# A minibinder at the helical surface of 4-carboxymuconolactone decarboxylase

The target was 4-carboxymuconolactone decarboxylase from Nonomuraea.

Target sequence: MKEPLNFAMTVEHLFAEVWSREAISDRDRRLLLVGLLVGQGLDEAVEVQLETALRTGDLSAEELRETVVFLTHYAGWARGARLNALAEDLIDRVIMN

Starting binder sequence: MREVIRRLRALIEMARRAVRRGSASAALQTYINILIELSRNGLRDVRDRIAEELRKYIERMRGFVEHGDEIIEFIERLVDELDREDRRRR

Every structure and every judgement about binding here came from computational prediction rather than measurement.

## Charged contacts and the binder's second helix

Following A10G, R40H, E59L and M61F in the starting template, the complex was predicted to be far less stable, with no reliable pose. The binder's Arg40, on helix 2, had formed salt bridges with the target's Asp26 and Asp58, which a shorter, mostly neutral histidine would struggle to keep. Binder Met61 had rested on target Phe7, while Ala10 and Glu59 had only grazed the target. No single mutation could be blamed.

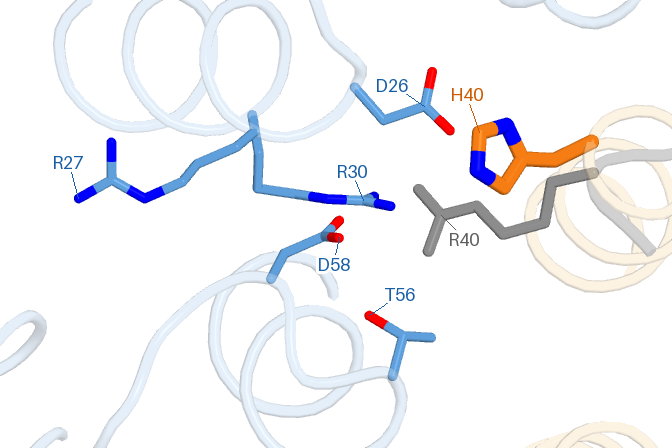
R40H beside target Asp26, Arg30 and Asp58, with the old side chain in gray, the new one in orange and the target's residues in blue. These views use one predicted model apiece and draw its polar contacts as dashes; the discussion ignores those that don't recur across predictions.

Under S23M, L28I, R55M and F64Y, the modelled interface became much weaker, and the binder's placement was uncertain. Methionine could replace neither the hydrogen bond from binder Ser23 to target Glu44 nor the salt bridge from binder Arg55, on helix 3, to target Glu12. Those losses may have mattered, as may reshaping binder Leu28 against target Phe7.

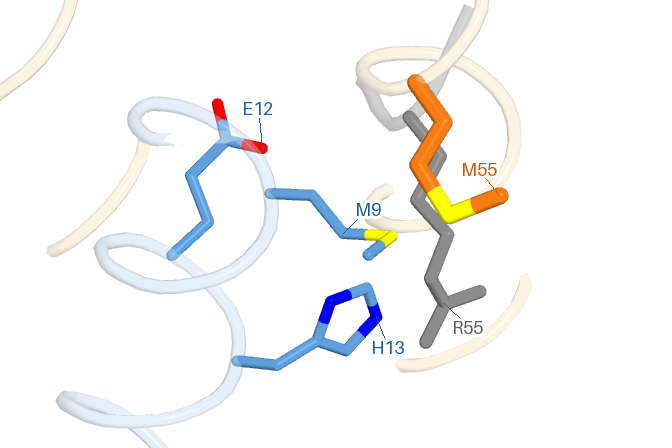
R55M near target Met9, Glu12 and His13.

S23H, A26R, R47Y and F64W probably impaired binding severely, according to the prediction. The binder's new Arg26 gained a salt bridge to target Glu47 and packing on Val48. However, binder His23 lost the hydrogen bond to target Glu44, and Tyr47 only brushed target Phe15, where arginine had packed. The added salt bridge apparently could not compensate for the other changes.

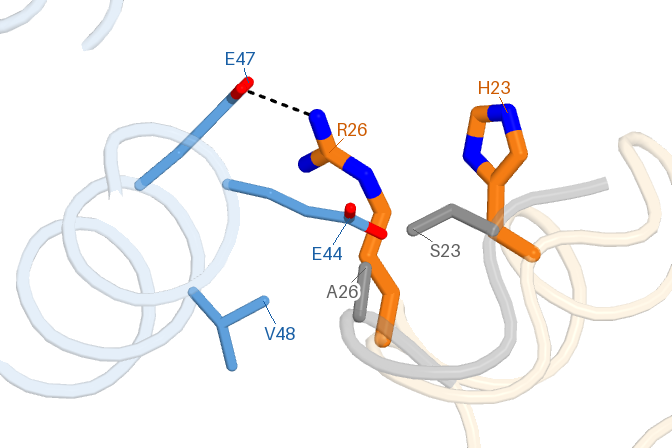
A26R and S23H beside target Glu44, Glu47 and Val48.

The next candidate carried R7K, M14S, Q29N and E59D, and the computed verdict was strongly destabilizing, with no dependable pose. In the template, binder Arg7 had lain against target Thr56, Met14 had covered target Val48 and Glu51, and Gln29 had packed on target Ala45 while hydrogen bonding to Gln49. Every replacement was shorter, so the side chains may have failed to span the interface.

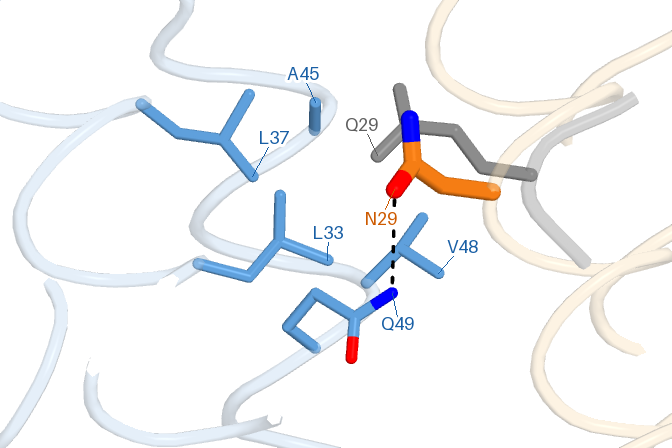
Q29N near target Ala45, Val48 and Gln49.

## The first helix and the target surface around Thr52

Binding was evaluated for L11F and L28Y, which were predicted to hurt it. Binder Phe11 kept leucine's packing on target Thr52 and added target Arg55, while Tyr28 lay on target Phe15 instead of Phe7. The binder also lost packing on target Ala8 and Ala45, suggesting that the larger rings disturbed the fit around them.

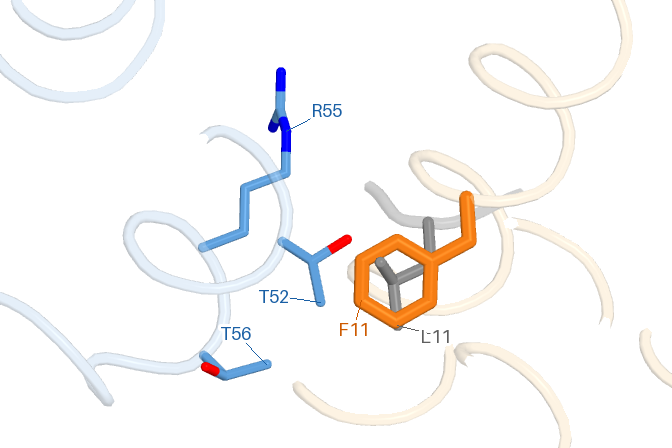
L11F against target Thr52, Arg55 and Thr56.

After E3I and S39N, the binder was expected to bind more tightly, and this candidate became the template. Binder position 3, on helix 1, had no lasting target contact before or after. On helix 2, Ser39 had grazed target Phe15, and Asn39 made no consistent contact. The contacts did not explain the gain.

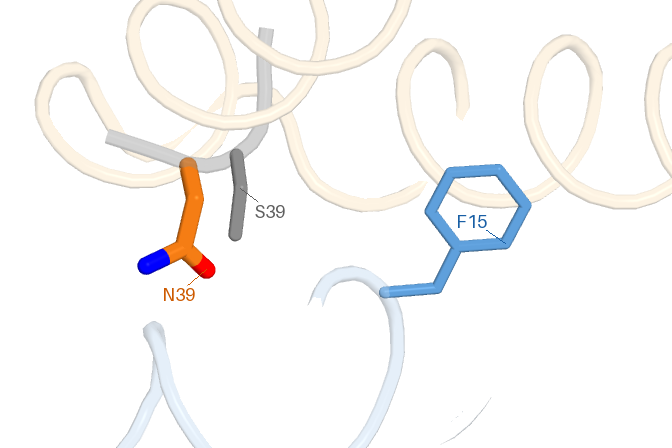
S39N near target Phe15.

Following S23V, I32S, I36M and L54R, the predicted complex was far less stable and had no credible pose. Binder Ile32 and Leu54 had both packed on target Phe15, with Ile32 also touching Leu14, and binder Ile36 had rested on target Trp19. Serine and arginine were probably poor partners for this hydrophobic patch. Valine also lacked the hydroxyl that binder Ser23 had offered target Glu44.

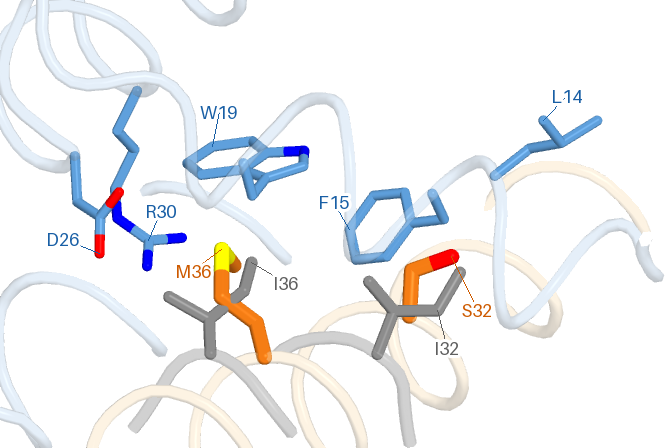
I36M and I32S near target Leu14, Phe15 and Trp19.

Under R7Y and E37L, the modelled interface was neither stronger nor weaker, so the template stayed. Binder Tyr7 reproduced arginine's packing on target Thr56 and its hydrogen bond to that residue's backbone, and also lay against target Arg55. Binder Leu37 gave up glutamate's contact with Thr56. Position 7 thus seemed not to need a positive charge, although opposing effects could have cancelled.

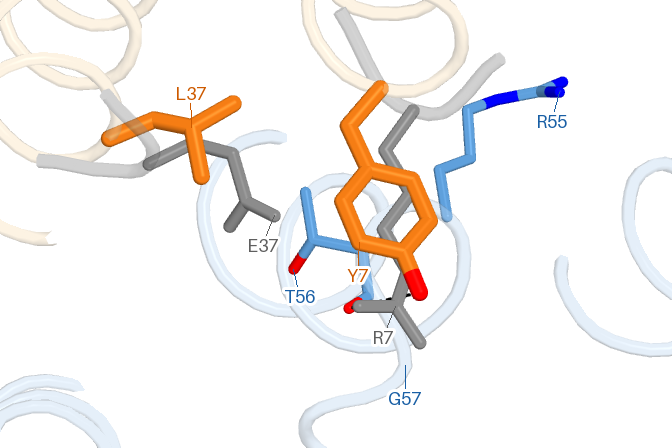
R7Y and E37L beside target Arg55, Thr56 and Gly57.

N33F, I36Q, R40K and F64I were predicted to impair binding greatly, leaving the pose unresolved. Binder Asn33 had hydrogen bonded to target Arg30 and Thr52, which a phenylalanine side chain cannot do. The other mutations put a polar group by target Trp19, shortened the charged side chain facing target Asp58, and removed a ring from beside target Phe7. Any of these could have contributed.

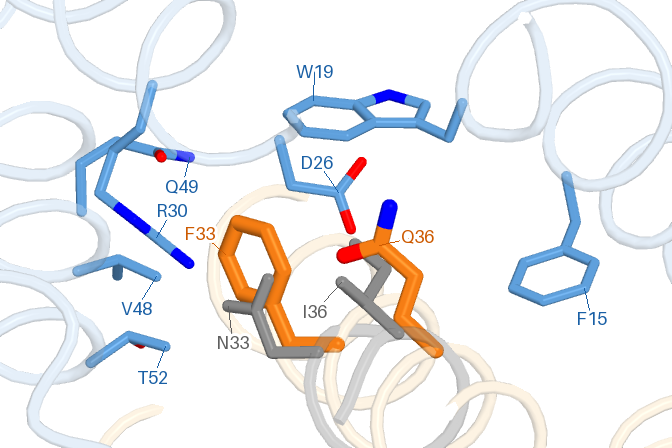
N33F and I36Q near target Trp19, Arg30 and Thr52.

For the candidate with L11M and A26G, the computed verdict was strongly destabilizing. Binder Met11 only skimmed target Thr52, where leucine had packed, and Gly26 lost alanine's contact with target Glu44. The salt bridge from binder Arg21 to Glu44 also disappeared. Methionine is more flexible than leucine and glycine tends to loosen helices, so both may have made the fit less snug.

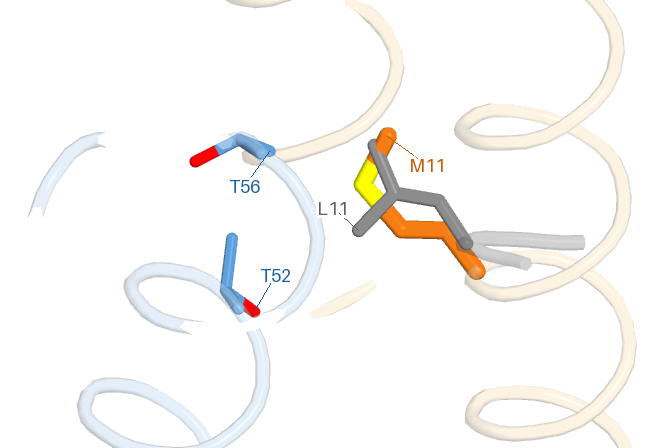
L11M beside target Thr52 and Thr56.

Binding was evaluated for L11T and M14N, which hurt it badly in the prediction. Binder Thr11 no longer reached target Thr52, and Asn14 merely brushed target Glu51, where methionine had covered Val48, Glu51 and Arg55. The binder shifted, and its Arg7 lost the hydrogen bond to target Thr56. Short polar side chains seemed unable to hold helix 1 in place.

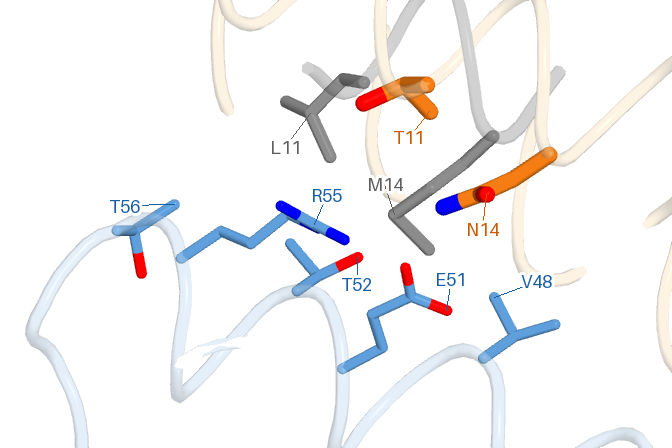
M14N and L11T facing target Val48, Glu51, Thr52 and Arg55.

## The middle of the interface and the Asp26–Asp58 edge

After Q29M, I58V, R62E and G63D, the binder was predicted to bind more tightly, and this candidate became the template. Binder Met29 gave up glutamine's hydrogen bond to target Gln49 but packed on Val48 as well as Ala45, a nonpolar pair that plausibly suited it. Binder Val58 kept target Phe7 and lost Val11, which binder Ile32 now touched, and Ala51 gained packing on target Glu12. Binder positions 62 and 63 stayed out of contact. The credit belonged to the four mutations as a group.

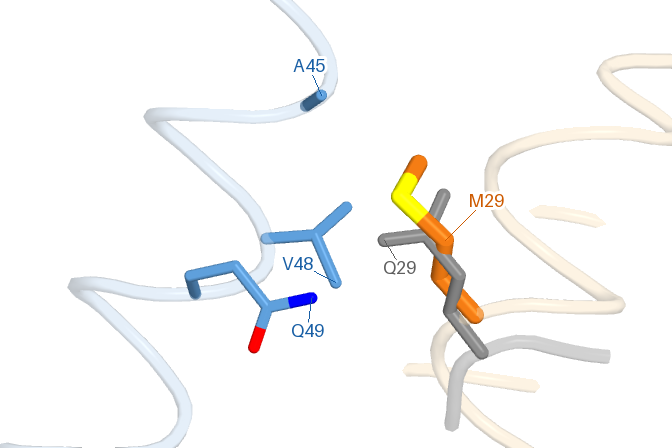
Q29M against target Ala45, Val48 and Gln49.

Following N33D and I36R, the modelled complex was less stable. Binder Asp33 formed a salt bridge with target Arg30 and kept its hydrogen bond to Thr52, but lost the one to Gln49. Binder Arg36 still packed on target Trp19 and paired with Asp26, though it also sat near the positive Arg30. That repulsion, or the cost of stripping water from two new charges, may have outweighed both salt bridges.

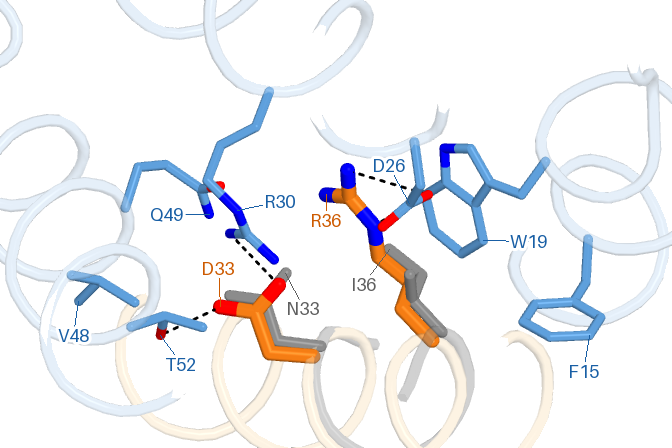
N33D and I36R near target Trp19, Asp26, Arg30, Gln49 and Thr52.

Under R40D and I50L, the predicted interface became much weaker. Binder position 50 had no regular target contact with either side chain. At position 40, aspartate lost arginine's salt bridges to target Asp26 and Asp58 and placed a negative charge near Asp26. This reversal was the likelier cause, although it was not tested alone.

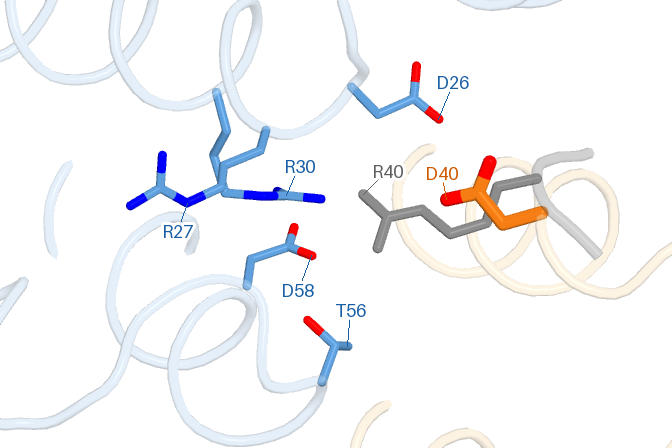
R40D near target Asp26, Arg30 and Asp58.

L11H and L28Y probably impaired binding greatly, according to the model. Binder His11 still packed on target Thr52, but neighbouring Met14 lost target Val48. Binder Tyr28 left target Phe7 and found no stable partner. Tyrosine had now failed twice to keep leucine's Phe7 contact, suggesting a poor shape match, though position 11 had changed both times too.

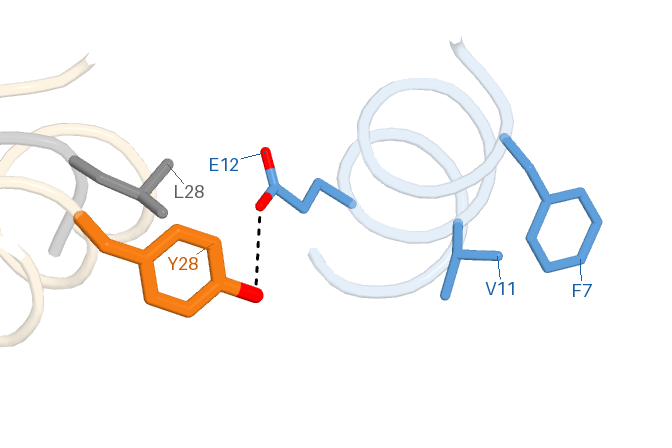
L28Y near target Phe7, Val11 and Glu12.

The next candidate carried E37R and N39S, and the computed verdict was destabilizing. Binder Arg37 kept the packing on target Thr56, hydrogen bonded to its backbone and formed a salt bridge with target Asp58. Binder Arg40 lost its own bridge to Asp58, so the two arginines may have competed for one partner. Binder Ser39 also lost asparagine's faint contact with target Trp19 and Ser20.

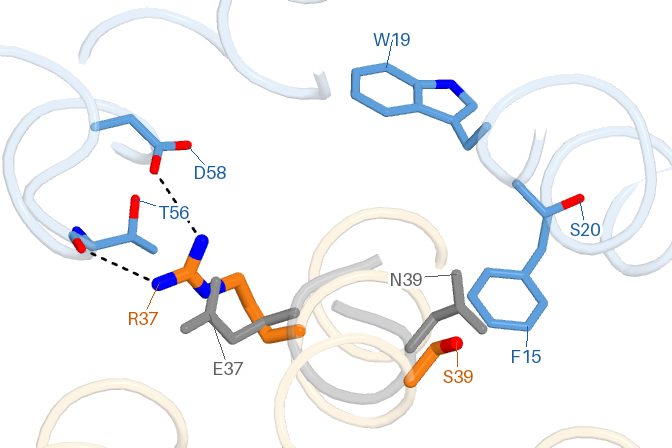
E37R and N39S near target Trp19, Ser20, Thr56 and Asp58.

## The Phe7 end and the central polar contacts

Binding was evaluated for N39S and F64P, which were expected to hurt it. Binder Ser39 only grazed target Ser20. On helix 4, Pro64 lost phenylalanine's packing on target Phe7, binder Met61 also came away from that ring, and the pose shifted. Proline, which lacks a backbone hydrogen bond donor, may have distorted the helix, but a cost from N39S could not be excluded.

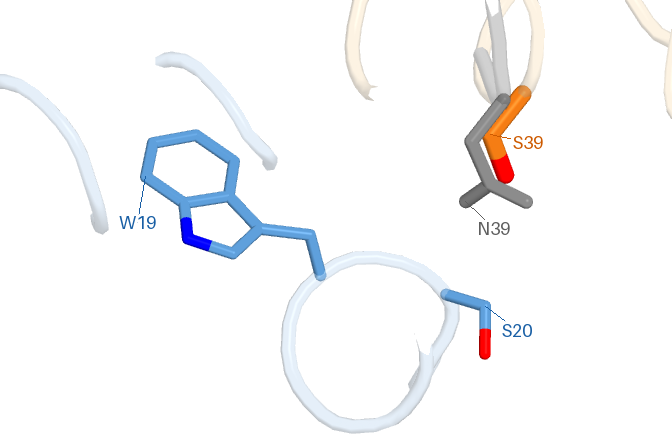
N39S beside target Trp19 and Ser20.

After M29R and L54F, the binder was predicted to bind about as before, and the template was kept. Binder Arg29 retained target Ala45 but lost Val48. Binder Phe54 packed on target Ala8 and Glu12, where leucine had just brushed Ala8, while binder Phe64 lost target Phe7. The gains and losses may have balanced.

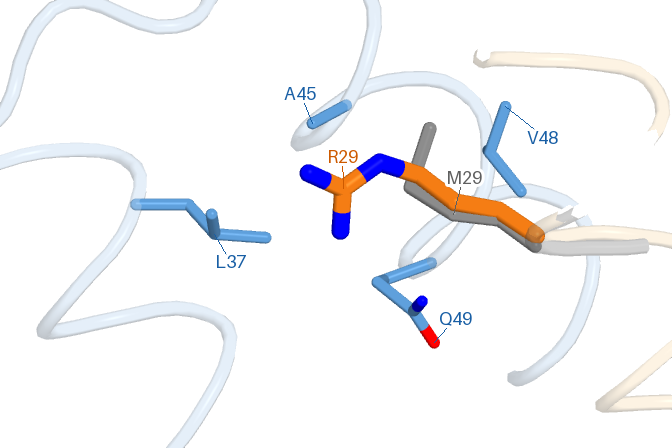
M29R near target Ala45, Val48 and Gln49.

Following M14A, N33E, R40D and R49E, the computed complex was far less stable, with no trustworthy pose. Alanine was too small to cover target Val48, Glu51, Thr52 and Arg55 as binder Met14 had. Glutamate altered the length and charge of binder Asn33, which had hydrogen bonded to target Arg30, Gln49 and Thr52, and R40D again reversed the charge facing two target aspartates. Binder Arg49 had been out of contact, so the other three mutations were likelier causes.

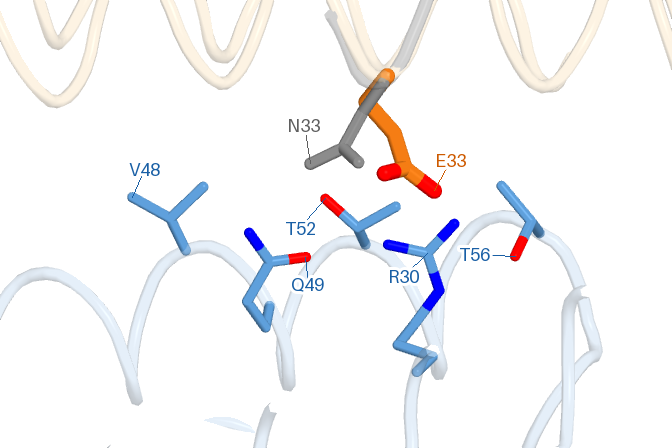
N33E, with the variant laid onto the template's pose, near target Arg30, Gln49 and Thr52.

## What the predictions favored at this surface

The best design carried E3I, Q29M, S39N, I58V, R62E and G63D. It was predicted to bind far better than the starting design, with a confidently modelled interface.

Final binder sequence: MRIVIRRLRALIEMARRAVRRGSASAALMTYINILIELNRNGLRDVRDRIAEELRKYVERMEDFVEHGDEIIEFIERLVDELDREDRRRR

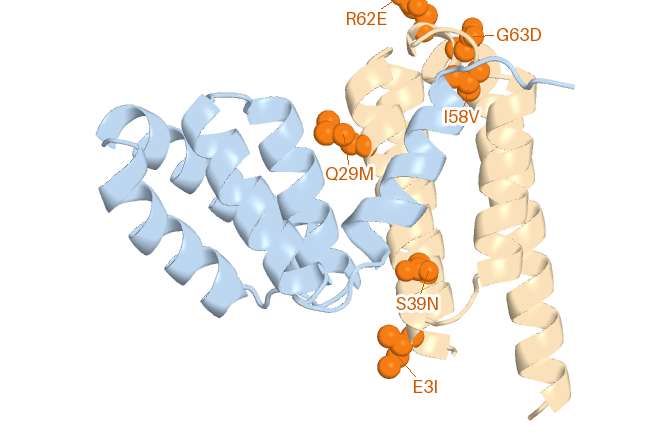
The final complex, with the target in pale blue, the binder in pale orange and the side chains that differ from the start as orange spheres.

Because mutations always came in groups, the preferences at individual positions remained inferences. The predictions favored well-fitted nonpolar side chains across much of the binder's face. On helix 1, these were Leu11 against target Thr52 and Met14 across target Val48, Glu51, Thr52 and Arg55. On helix 2, Met29 covered target Ala45 and Val48, Ile32 met target Val11 and Phe15, and Ile36 met target Trp19. Binder Leu28, Val58, Met61 and Phe64 gathered around target Phe7.

The favored polar contacts ran from a small binder Ser23 to target Glu44, and from a neutral Asn33 to target Arg30, Gln49 and Thr52. Binder Arg40 supplied a long, positive side chain for target Asp26 and Asp58, while binder Arg55 paired with target Glu12 and Arg17 with target Glu51. Positions 7 and 29 appeared more tolerant, taking tyrosine and arginine respectively in candidates that matched their templates.

The predictions argued against shrinking binder Met14, replacing Leu11 or Ser23, putting tyrosine at 28 or proline at 64, and above all making position 40 acidic. They also gave no support to crowding new charges into binder positions 33, 36 and 37, where candidates gained salt bridges yet were still predicted to bind more weakly.